The target was a DUF1573 domain-containing protein from Alistipes, possibly a single domain of it: MHGSTDTLRFGRLGSGEIAVLRFQLENTSAKPLVILSTQRSCGCISLDHDAQPLAPGQARTLEMTFDSRGEYGWQLKRMDLILSGARKPLRIFVEADIE

The starting binder was a nanobody (VHH): EVQLLESGGGEVQPGGSLRLSCAASGFTFSDSFLSWYRQAPGKQREWVSTIAPNDLTRYAESVKGRFTISRDNAKNTLYLQMSSLRAEDTAVYYCATAEDPSSVEGEESWDYWGQGTLVTVKP

Computed backbone of the complex, before any changes:
């Protein structure tokens, strides 16, 4: 199973800015892949997903949103995707510098 | 029970080097943010450096290029390699940890602190 990177880097954001980064989730397994749930370290990040299975060999573009309201300085947050057929979550780090 | 135990402090001449260690237990070390702070006599505790769970690092401007933070997840140990030491580096050095600090530079963001180790840079 493969995301585009371990870390989505939002870079420098103004305080109160809401930013979106896109990345690809690729199913490199032989079975359909479903995002069963997500767990996040902060309500400041969100990921839109649905329960549609991702067929073997297919990829899907997902959007990660960072809401910087109430955040300042260097931020590193975690989003865990619980995937069907996987023993461990897919962990995505989200990094930003909020000014 | 979370424990953080600093060691490696001592007296050193200007320009010298020291390596501080922070032995950790009672939490998932590899998933945690880890930091070093220091406090000189009569001054506020100041942020020195932080290492994130994905090994990204940040440093206070006063120590960039001289200090290196690192971690050994197999030994549950945080390190601070200090070189080119100056008199203004004299302080008690503390390690700290948090699972999800609100700001990695803010003192109130850290859940647990060590007791400190003294570094003295002699004139």
């Amino acid at each position: 199973m493969h995301g585009s990177t371990d870390t989505l880097r939002f870079g420098r954001l103004g305080s109160g800015e809401i930013a979106v980064l896109r990345f690809q989730l690729e199913n490199t397994s032989a079975k359909p892949l479903v995002i069963l749930s997500t767990q996040r370290s902060c309500g400041c990040i969100s990921l839109d997903h649905d329960a549609q299975p991702l067929a073997p060999g297919q990829a899907r573009t997902l959007e990660m949103t960072f809401d910087s309201r109430g955040e300042y300085g260097w931020q590193l947050k975690r989003m865990d995707l619980i995937l069907s057929g996987a023993r461990k979550p897919l962990r995505i780090f989200v990094e930003a510098d909020i000014e | 029970e979370v424990q953080l135990l600093e060691s490696g402090g001592g007296e050193v001449q200007p320009g010298g080097s020291l390596r501080l260690s922070c032995a950790a237990s009672g939490f998932t070390f590899s998933d945690s943010f880890l930091s070093w702070y220091r406090q000189a006599p009569g001054k506020q505790r100041e942020w020195v450096s932080t290492i994130a769970p994905n090994d990204l690092t940040r440093y206070a401007e006063s120590v960039k290029g001289r200090f290196t933070i690192s971690r050994d997840n197999a030994k549950n140990t945080l390190y601070l390699q200090m070189s080119s030491l100056r008199a203004e580096d004299t302080a008690v050095y503390y390690c700290a940890t948090a699972e999800d600090p609100s700001s990695v530079e803010g003192e109130e963001s850290w859940d647990y602190w060590g007791q400190g180790t003294l570094v003295t840079v002699k004139p």

Residues were numbered sequentially along each chain, not by an antibody scheme. The site lay mostly on target strands, where hydrophobic Trp74, Leu76 and Phe93 were accompanied by basic Lys77, Arg78 and Arg91 and acidic Glu95 and Asp97. All structures and effects on binding were computed, not measured. Each candidate was made from, and compared with, the best design so far, called the template.

The first candidate changed CDR2 Thr57, which only grazed target Trp74, to Ala. Predicted binding was essentially unchanged, and the template was kept. Ala made the same marginal contact, suggesting that the threonine hydroxyl and methyl contributed little.

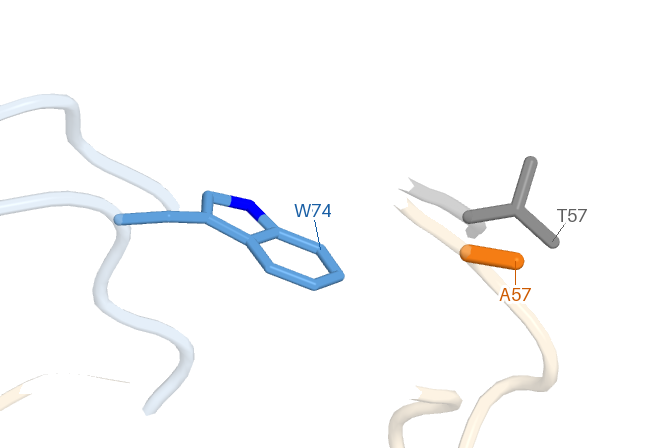
Thr57 to Ala beside target Trp74, with the old side chain gray, the new one orange and target residues blue. The close-ups each come from a single predicted structure, whose polar contacts are dashed; the text follows the consensus of the predictions, so the two can differ.

In CDR3, Val104, which rested against target Trp74, was changed to Ala. The calculation favored this candidate, and it became the template. Ala104 kept the packing and added a backbone-to-backbone hydrogen bond with Trp74. Nearby in the binder, Glu105 came against Trp74, the Pro101 backbone bonded to target Lys77, and Asp100 moved its salt bridge from target Arg78 to Lys77. Removing a side chain that branches close to the backbone may have let the loop settle against the strand.

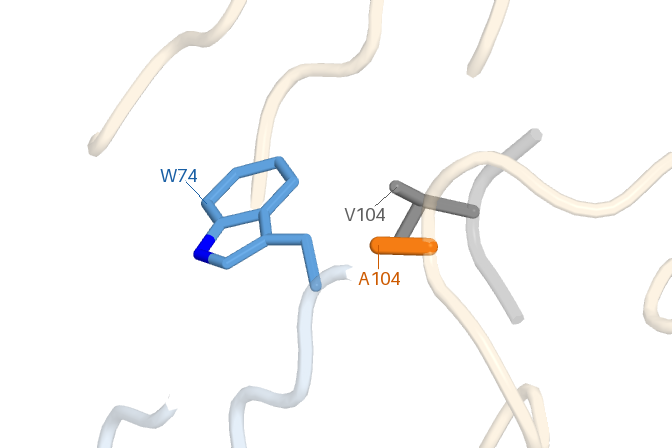
Val104 to Ala, with target Trp74.

The next candidate combined Pro53 to Leu in CDR2 with Ser109 to Val in CDR3. The proline had lain against target Phe93, while the serine had just reached target Tyr72. The pair was predicted to bind more weakly and was dropped. No reliable bound structure emerged, so the contacts could not explain the loss.

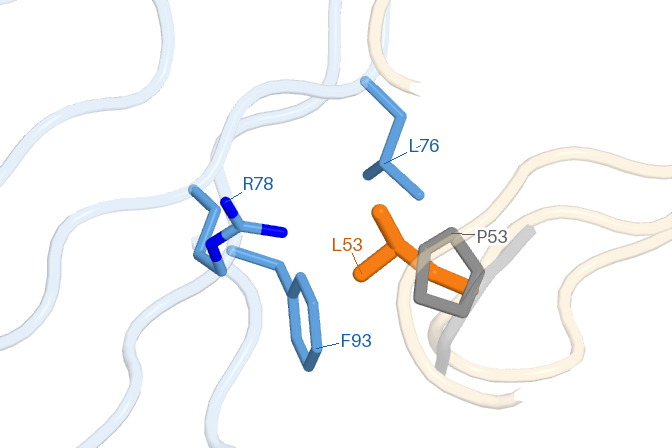
Pro53 to Leu near target Leu76, Arg78 and Phe93.

CDR2 Thr50, in contact with target Trp74, was changed to Trp. Predicted binding was far weaker, and Thr was retained. The binder could not be placed with confidence, plausibly because a bulky indole did not fit where the small threonine had met the target's ring.

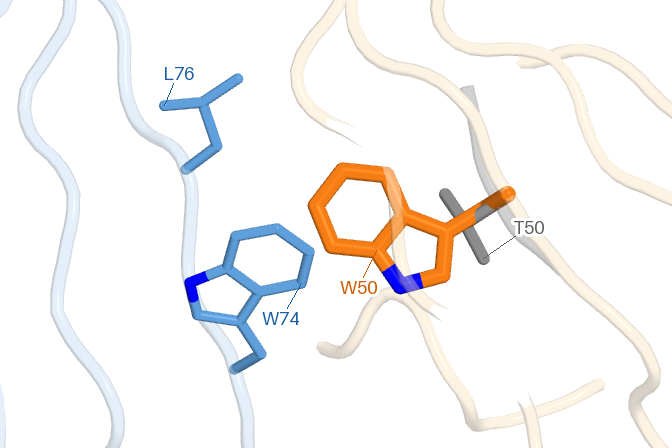
Thr50 to Trp, with target Trp74 and Leu76.

Binder Thr57, still at the fringe of target Trp74, was next changed to Trp. The calculation showed no clear preference, and the template stood. Trp57 also only brushed Trp74, although binder Asp100 returned from target Lys77 to Arg78 and the binder Ser102 backbone bonded to Lys77. Tolerance of both Ala and Trp suggested that this side chain lay largely outside the interface.

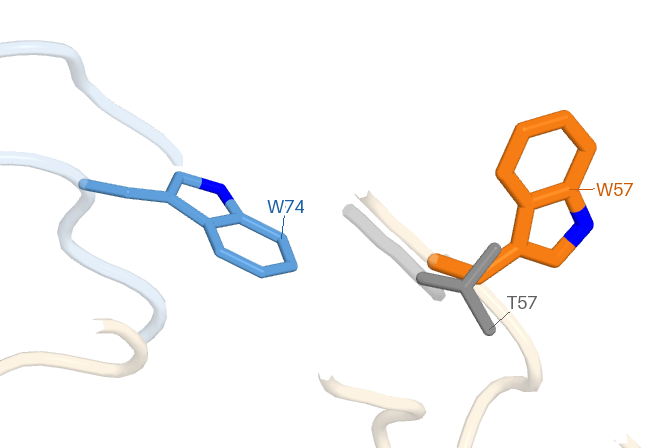
Thr57 to Trp beside target Trp74.

Phe33 to Ile in CDR1 was paired with Ala104 to Asn in CDR3. Phe33 had covered target Leu76, and Ala104 had both touched and backbone-bonded to target Trp74. By the model, this candidate was much less likely to bind, and it was discarded. Its placement was uncertain. Either the loss of an aromatic ring or a polar amide on a hydrophobic patch could have been responsible.

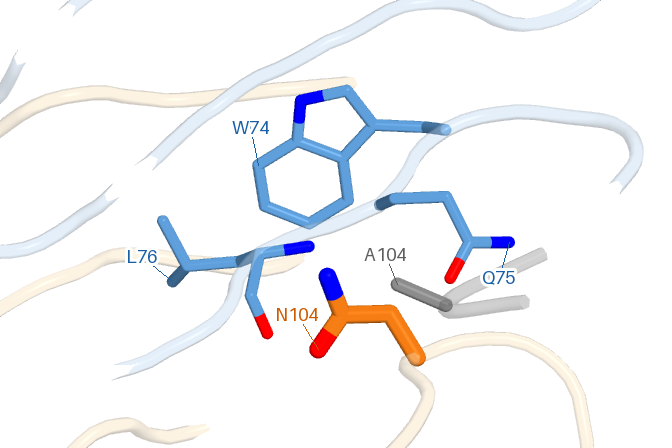
Ala104 to Asn, with target Trp74, Gln75 and Leu76.

CDR2 Ala52, which sat against target Leu76, was changed to Leu. The edit was disfavored by the calculation and was not kept. No dependable complex was obtained, but there may have been room for little more than a methyl group.

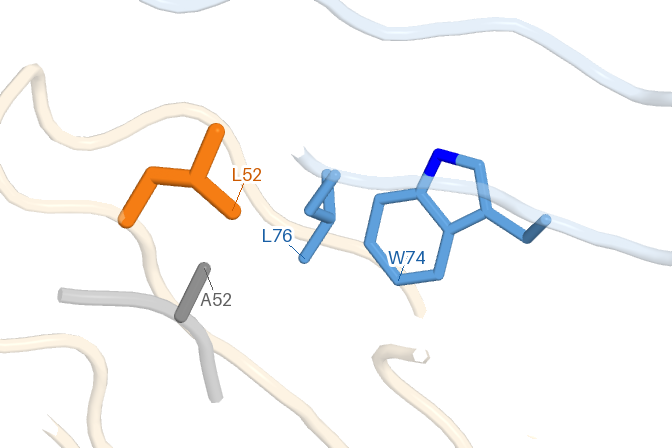
Ala52 to Leu near target Trp74 and Leu76.

CDR3 Asp100, which touched target Ser41 and formed a salt bridge with target Lys77, was changed to Ile. Predicted binding weakened, so Asp stayed. The binding mode was unresolved, though a hydrocarbon side chain could not have paired with Lys77 or Arg78, a likely cost beside this basic stretch.

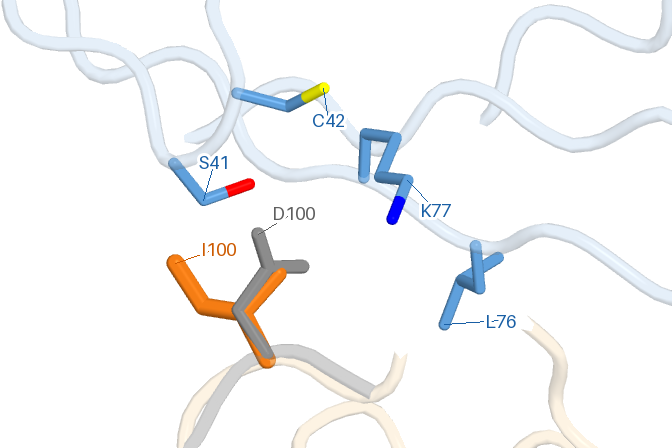
Asp100 to Ile, laid onto the template's pose, with target Ser41, Cys42, Leu76 and Lys77.

CDR3 Glu105, which lay against target Trp74 and near the like charge of target Asp97, was changed to Asp. This candidate was predicted to bind more tightly and became the template. Asp105 kept the packing and hydrogen-bonded to the Trp74 backbone. Binder Asp100 switched from target Lys77 to Arg78, and binder Pro53 eased away from target Phe93. The shorter acid probably suited the backbone bond while reducing repulsion from Asp97.

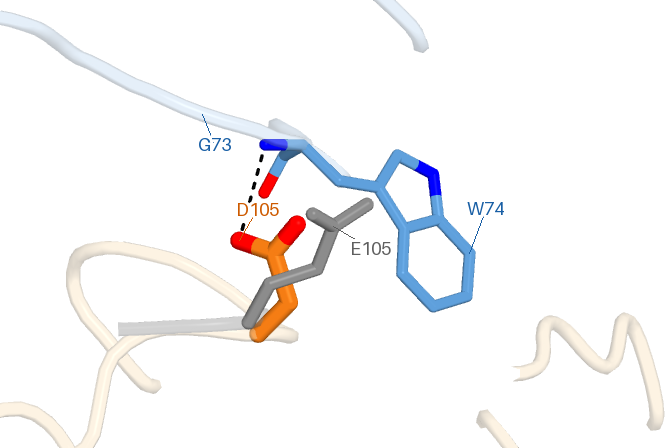
Glu105 to Asp, with target Gly73 and Trp74.

Two CDR2 edits followed, Pro53 to Val and Arg58 to Trp. Pro53 had only skimmed target Arg78 and Phe93, whereas Arg58 had lain on target Trp74 and formed salt bridges with target Glu95 and Asp97. The calculation strongly disfavored the pair, and neither was kept. No credible pose was found. Loss of the salt bridges was a likely cause, although the Arg58 edit was not tested alone.

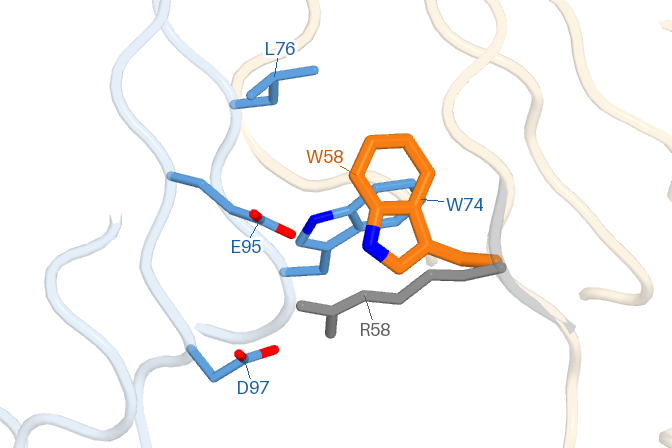
Arg58 to Trp, laid onto the template's pose, with target Trp74, Leu76, Glu95 and Asp97.

Binder Thr50, adjoining target Trp74, was changed to Ser. The model rated this candidate less likely to bind, leaving the template as it was. Ser50 still met Trp74, and binder Ala52 and Pro53 regained contact with target Leu76 and Phe93, respectively, so the contacts did not explain the loss. With Trp also disfavored, the position seemed to suit a side chain of threonine's size.

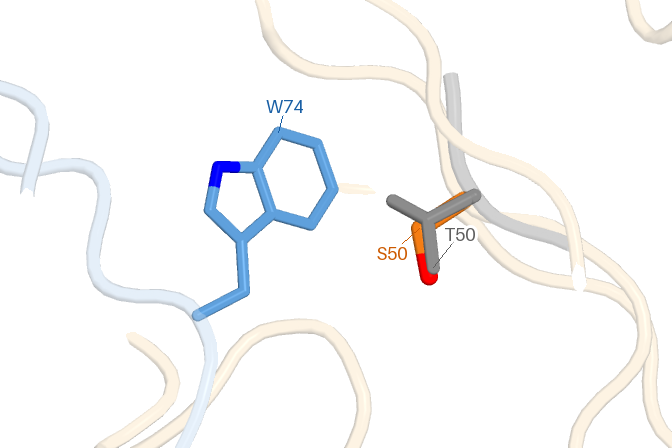
Thr50 to Ser beside target Trp74.

Phe33 to Tyr in CDR1 was combined with Leu56 to Ile in CDR2. Both old residues had contacted target Leu76, and Leu56 had also reached target Trp74. Predicted binding was stronger, and both edits were carried forward. Tyr33 kept the ring contact and hydrogen-bonded to the Leu76 backbone, while Ile56 stayed on Leu76 and exchanged Trp74 for target Thr7. Binder Asp31 gained a salt bridge with target Arg78, and binder Ala52 and Pro53 closed onto target Leu76 and Phe93. The new hydroxyl offered a plausible reason, but its effect could not be separated from the repacking around Ile56.

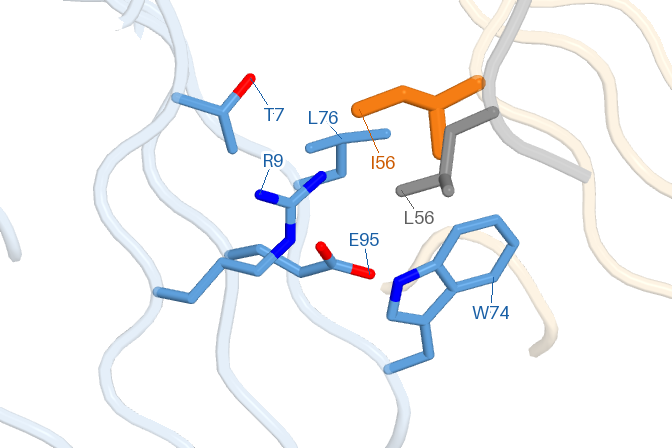
Leu56 to Ile among target Thr7, Arg9, Trp74, Leu76 and Glu95.

In CDR3, Glu99 to Tyr came together with Ala104 to Leu. Glu99 had bonded through its backbone to target Arg78, and Ala104 had held its packing and backbone bond with target Trp74. The candidate was favored by the calculation and became the template. Both backbone bonds persisted, Tyr99 now leaned on Arg78, and Leu104 extended to target Leu76, which binder Ala52 no longer covered. An aromatic ring against arginine, fuller coverage of the hydrophobic patch, or both may have helped.

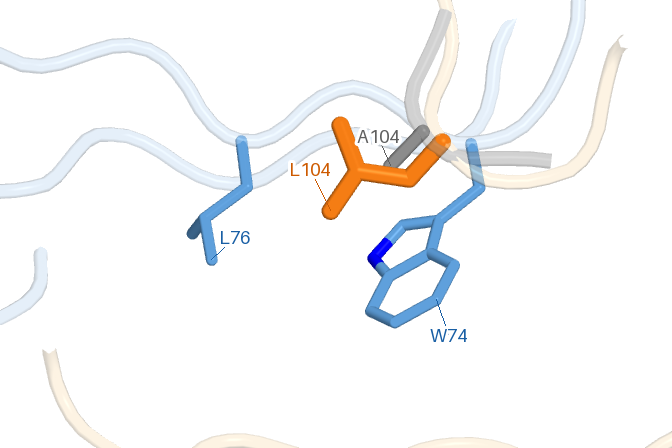
Ala104 to Leu, with target Trp74 and Leu76.

Another CDR3 candidate changed Tyr99 to Glu and Asp105 to Arg. Tyr99 had packed against and hydrogen-bonded to target Arg78, as Asp105 had with target Trp74. It was predicted to bind more weakly and was set aside. Glu99 kept only its backbone bond, and Arg105 only its packing. The lost ring contact and the lost bond to the Trp74 backbone could each have contributed.

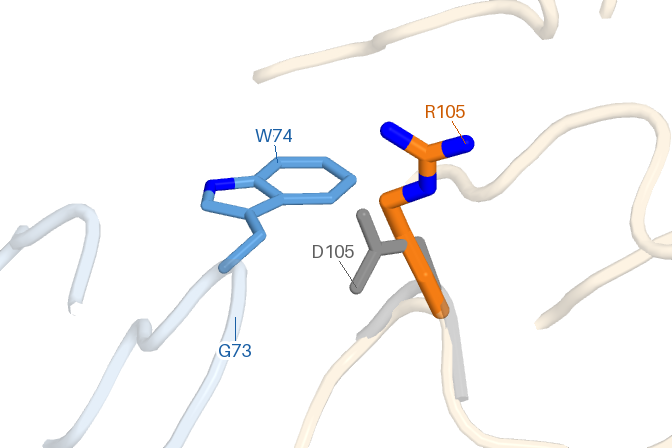
Asp105 to Arg near target Gly73 and Trp74.

CDR2 Pro53, resting on target Phe93, was changed to Ile. Predicted binding was weaker, and Pro remained. Ile53 touched both Phe93 and target Arg78, but binder Asp31 lost its backbone bond to Arg78 and its salt bridge with target Arg91, and binder Ile56 left target Leu76. The compact, rigid proline may have kept neighboring contacts aligned, consistent with the earlier candidates carrying Leu or Val here.

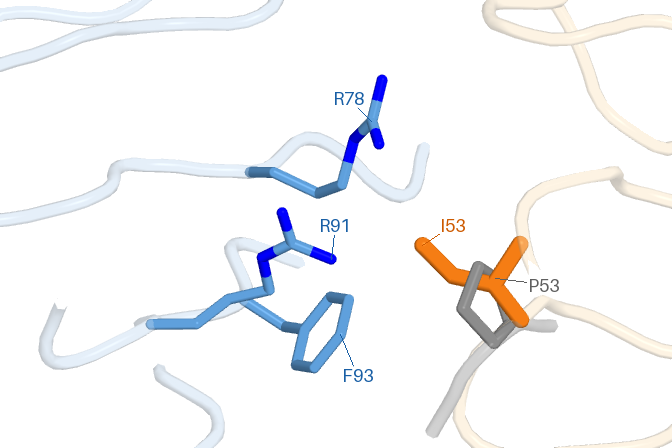
Pro53 to Ile, with target Arg78, Arg91 and Phe93.

CDR3 Pro101, whose backbone bonded to target Lys77, was changed to Glu. The candidate was far less likely to bind, by the model, and was rejected. Glu101 kept that bond and added a salt bridge with Lys77 and a hydrogen bond to the target Leu76 backbone. However, binder Ser102 lost its bond to Lys77, and target Trp74 lost both its bond with binder Asp105 and its contact with framework Trp47. Proline probably supported a loop shape worth more than the added charge pair.

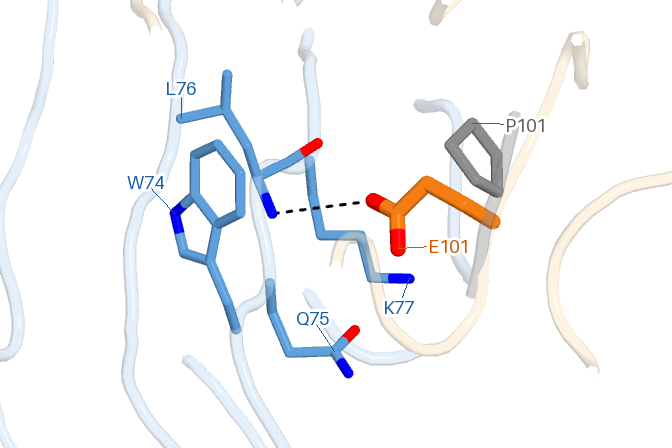
Pro101 to Glu alongside target Trp74, Gln75, Leu76 and Lys77.

Tyr99 to Lys was combined with Leu104 to Val in CDR3. Besides their backbone bonds, Tyr99 had lain against target Arg78, and Leu104 had spanned target Trp74 and Leu76. Predicted binding was much weaker, and the template was kept. The backbone bonds survived, but Lys99 put a positive charge beside Arg78, and Val104 fell short of Leu76, which binder Ala52 touched again. Repulsion and reduced packing were both plausible causes.

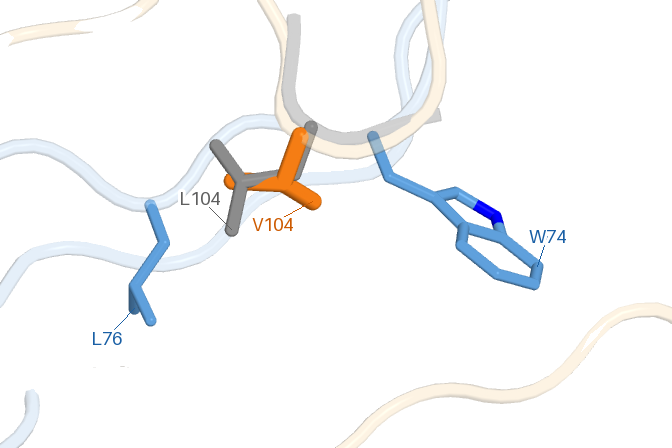
Leu104 to Val, with target Trp74 and Leu76.

The best design carried Phe33 to Tyr, Leu56 to Ile, Glu99 to Tyr, Val104 to Leu and Glu105 to Asp. It had a confidently modelled interface and was predicted to bind far more tightly than the starting nanobody.

Its sequence was: EVQLLESGGGEVQPGGSLRLSCAASGFTFSDSYLSWYRQAPGKQREWVSTIAPNDITRYAESVKGRFTISRDNAKNTLYLQMSSLRAEDTAVYYCATAYDPSSLDGEESWDYWGQGTLVTVKP

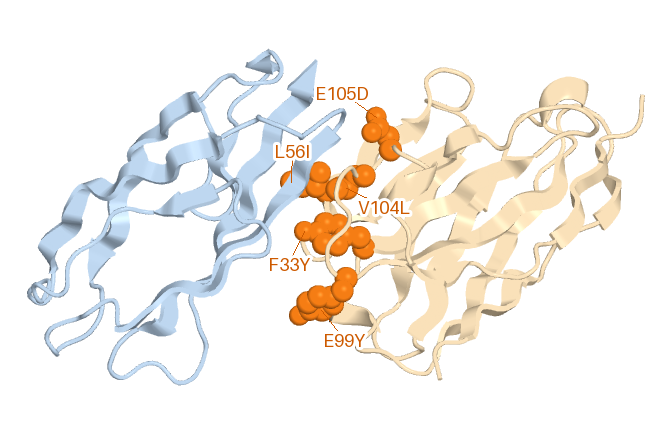
The final complex, with the target pale blue, the binder pale orange and side chains that differ from the start as orange spheres.

Overall, the predictions favored a binder that covered target Trp74 and Leu76 while hydrogen-bonding along their strand. In the binder, Asp105 and Tyr33 reached the target backbone, Leu104 spanned both hydrophobic side chains, Ile56 met Leu76, and Trp47 and Thr50 flanked Trp74. Around this core, the favored charges were complementary: binder Arg58 faced target Glu95 and Asp97, and binder Asp31 and Asp100 faced target Arg91 and Arg78, with the ring of binder Tyr99 also on Arg78. Support for Tyr33, Ile56, Arg58, Tyr99 and Leu104 came only from paired edits.

The predictions also favored keeping binder Pro53 and Pro101, threonine at position 50 and a small residue at 52, whereas position 57 tolerated small and large side chains. They disfavored added bulk at 50 or 52, a hydrophobic replacement for Asp100, candidates with like charges beside target Arg78 or Asp97, and a new salt bridge gained at the expense of existing CDR3 hydrogen bonds.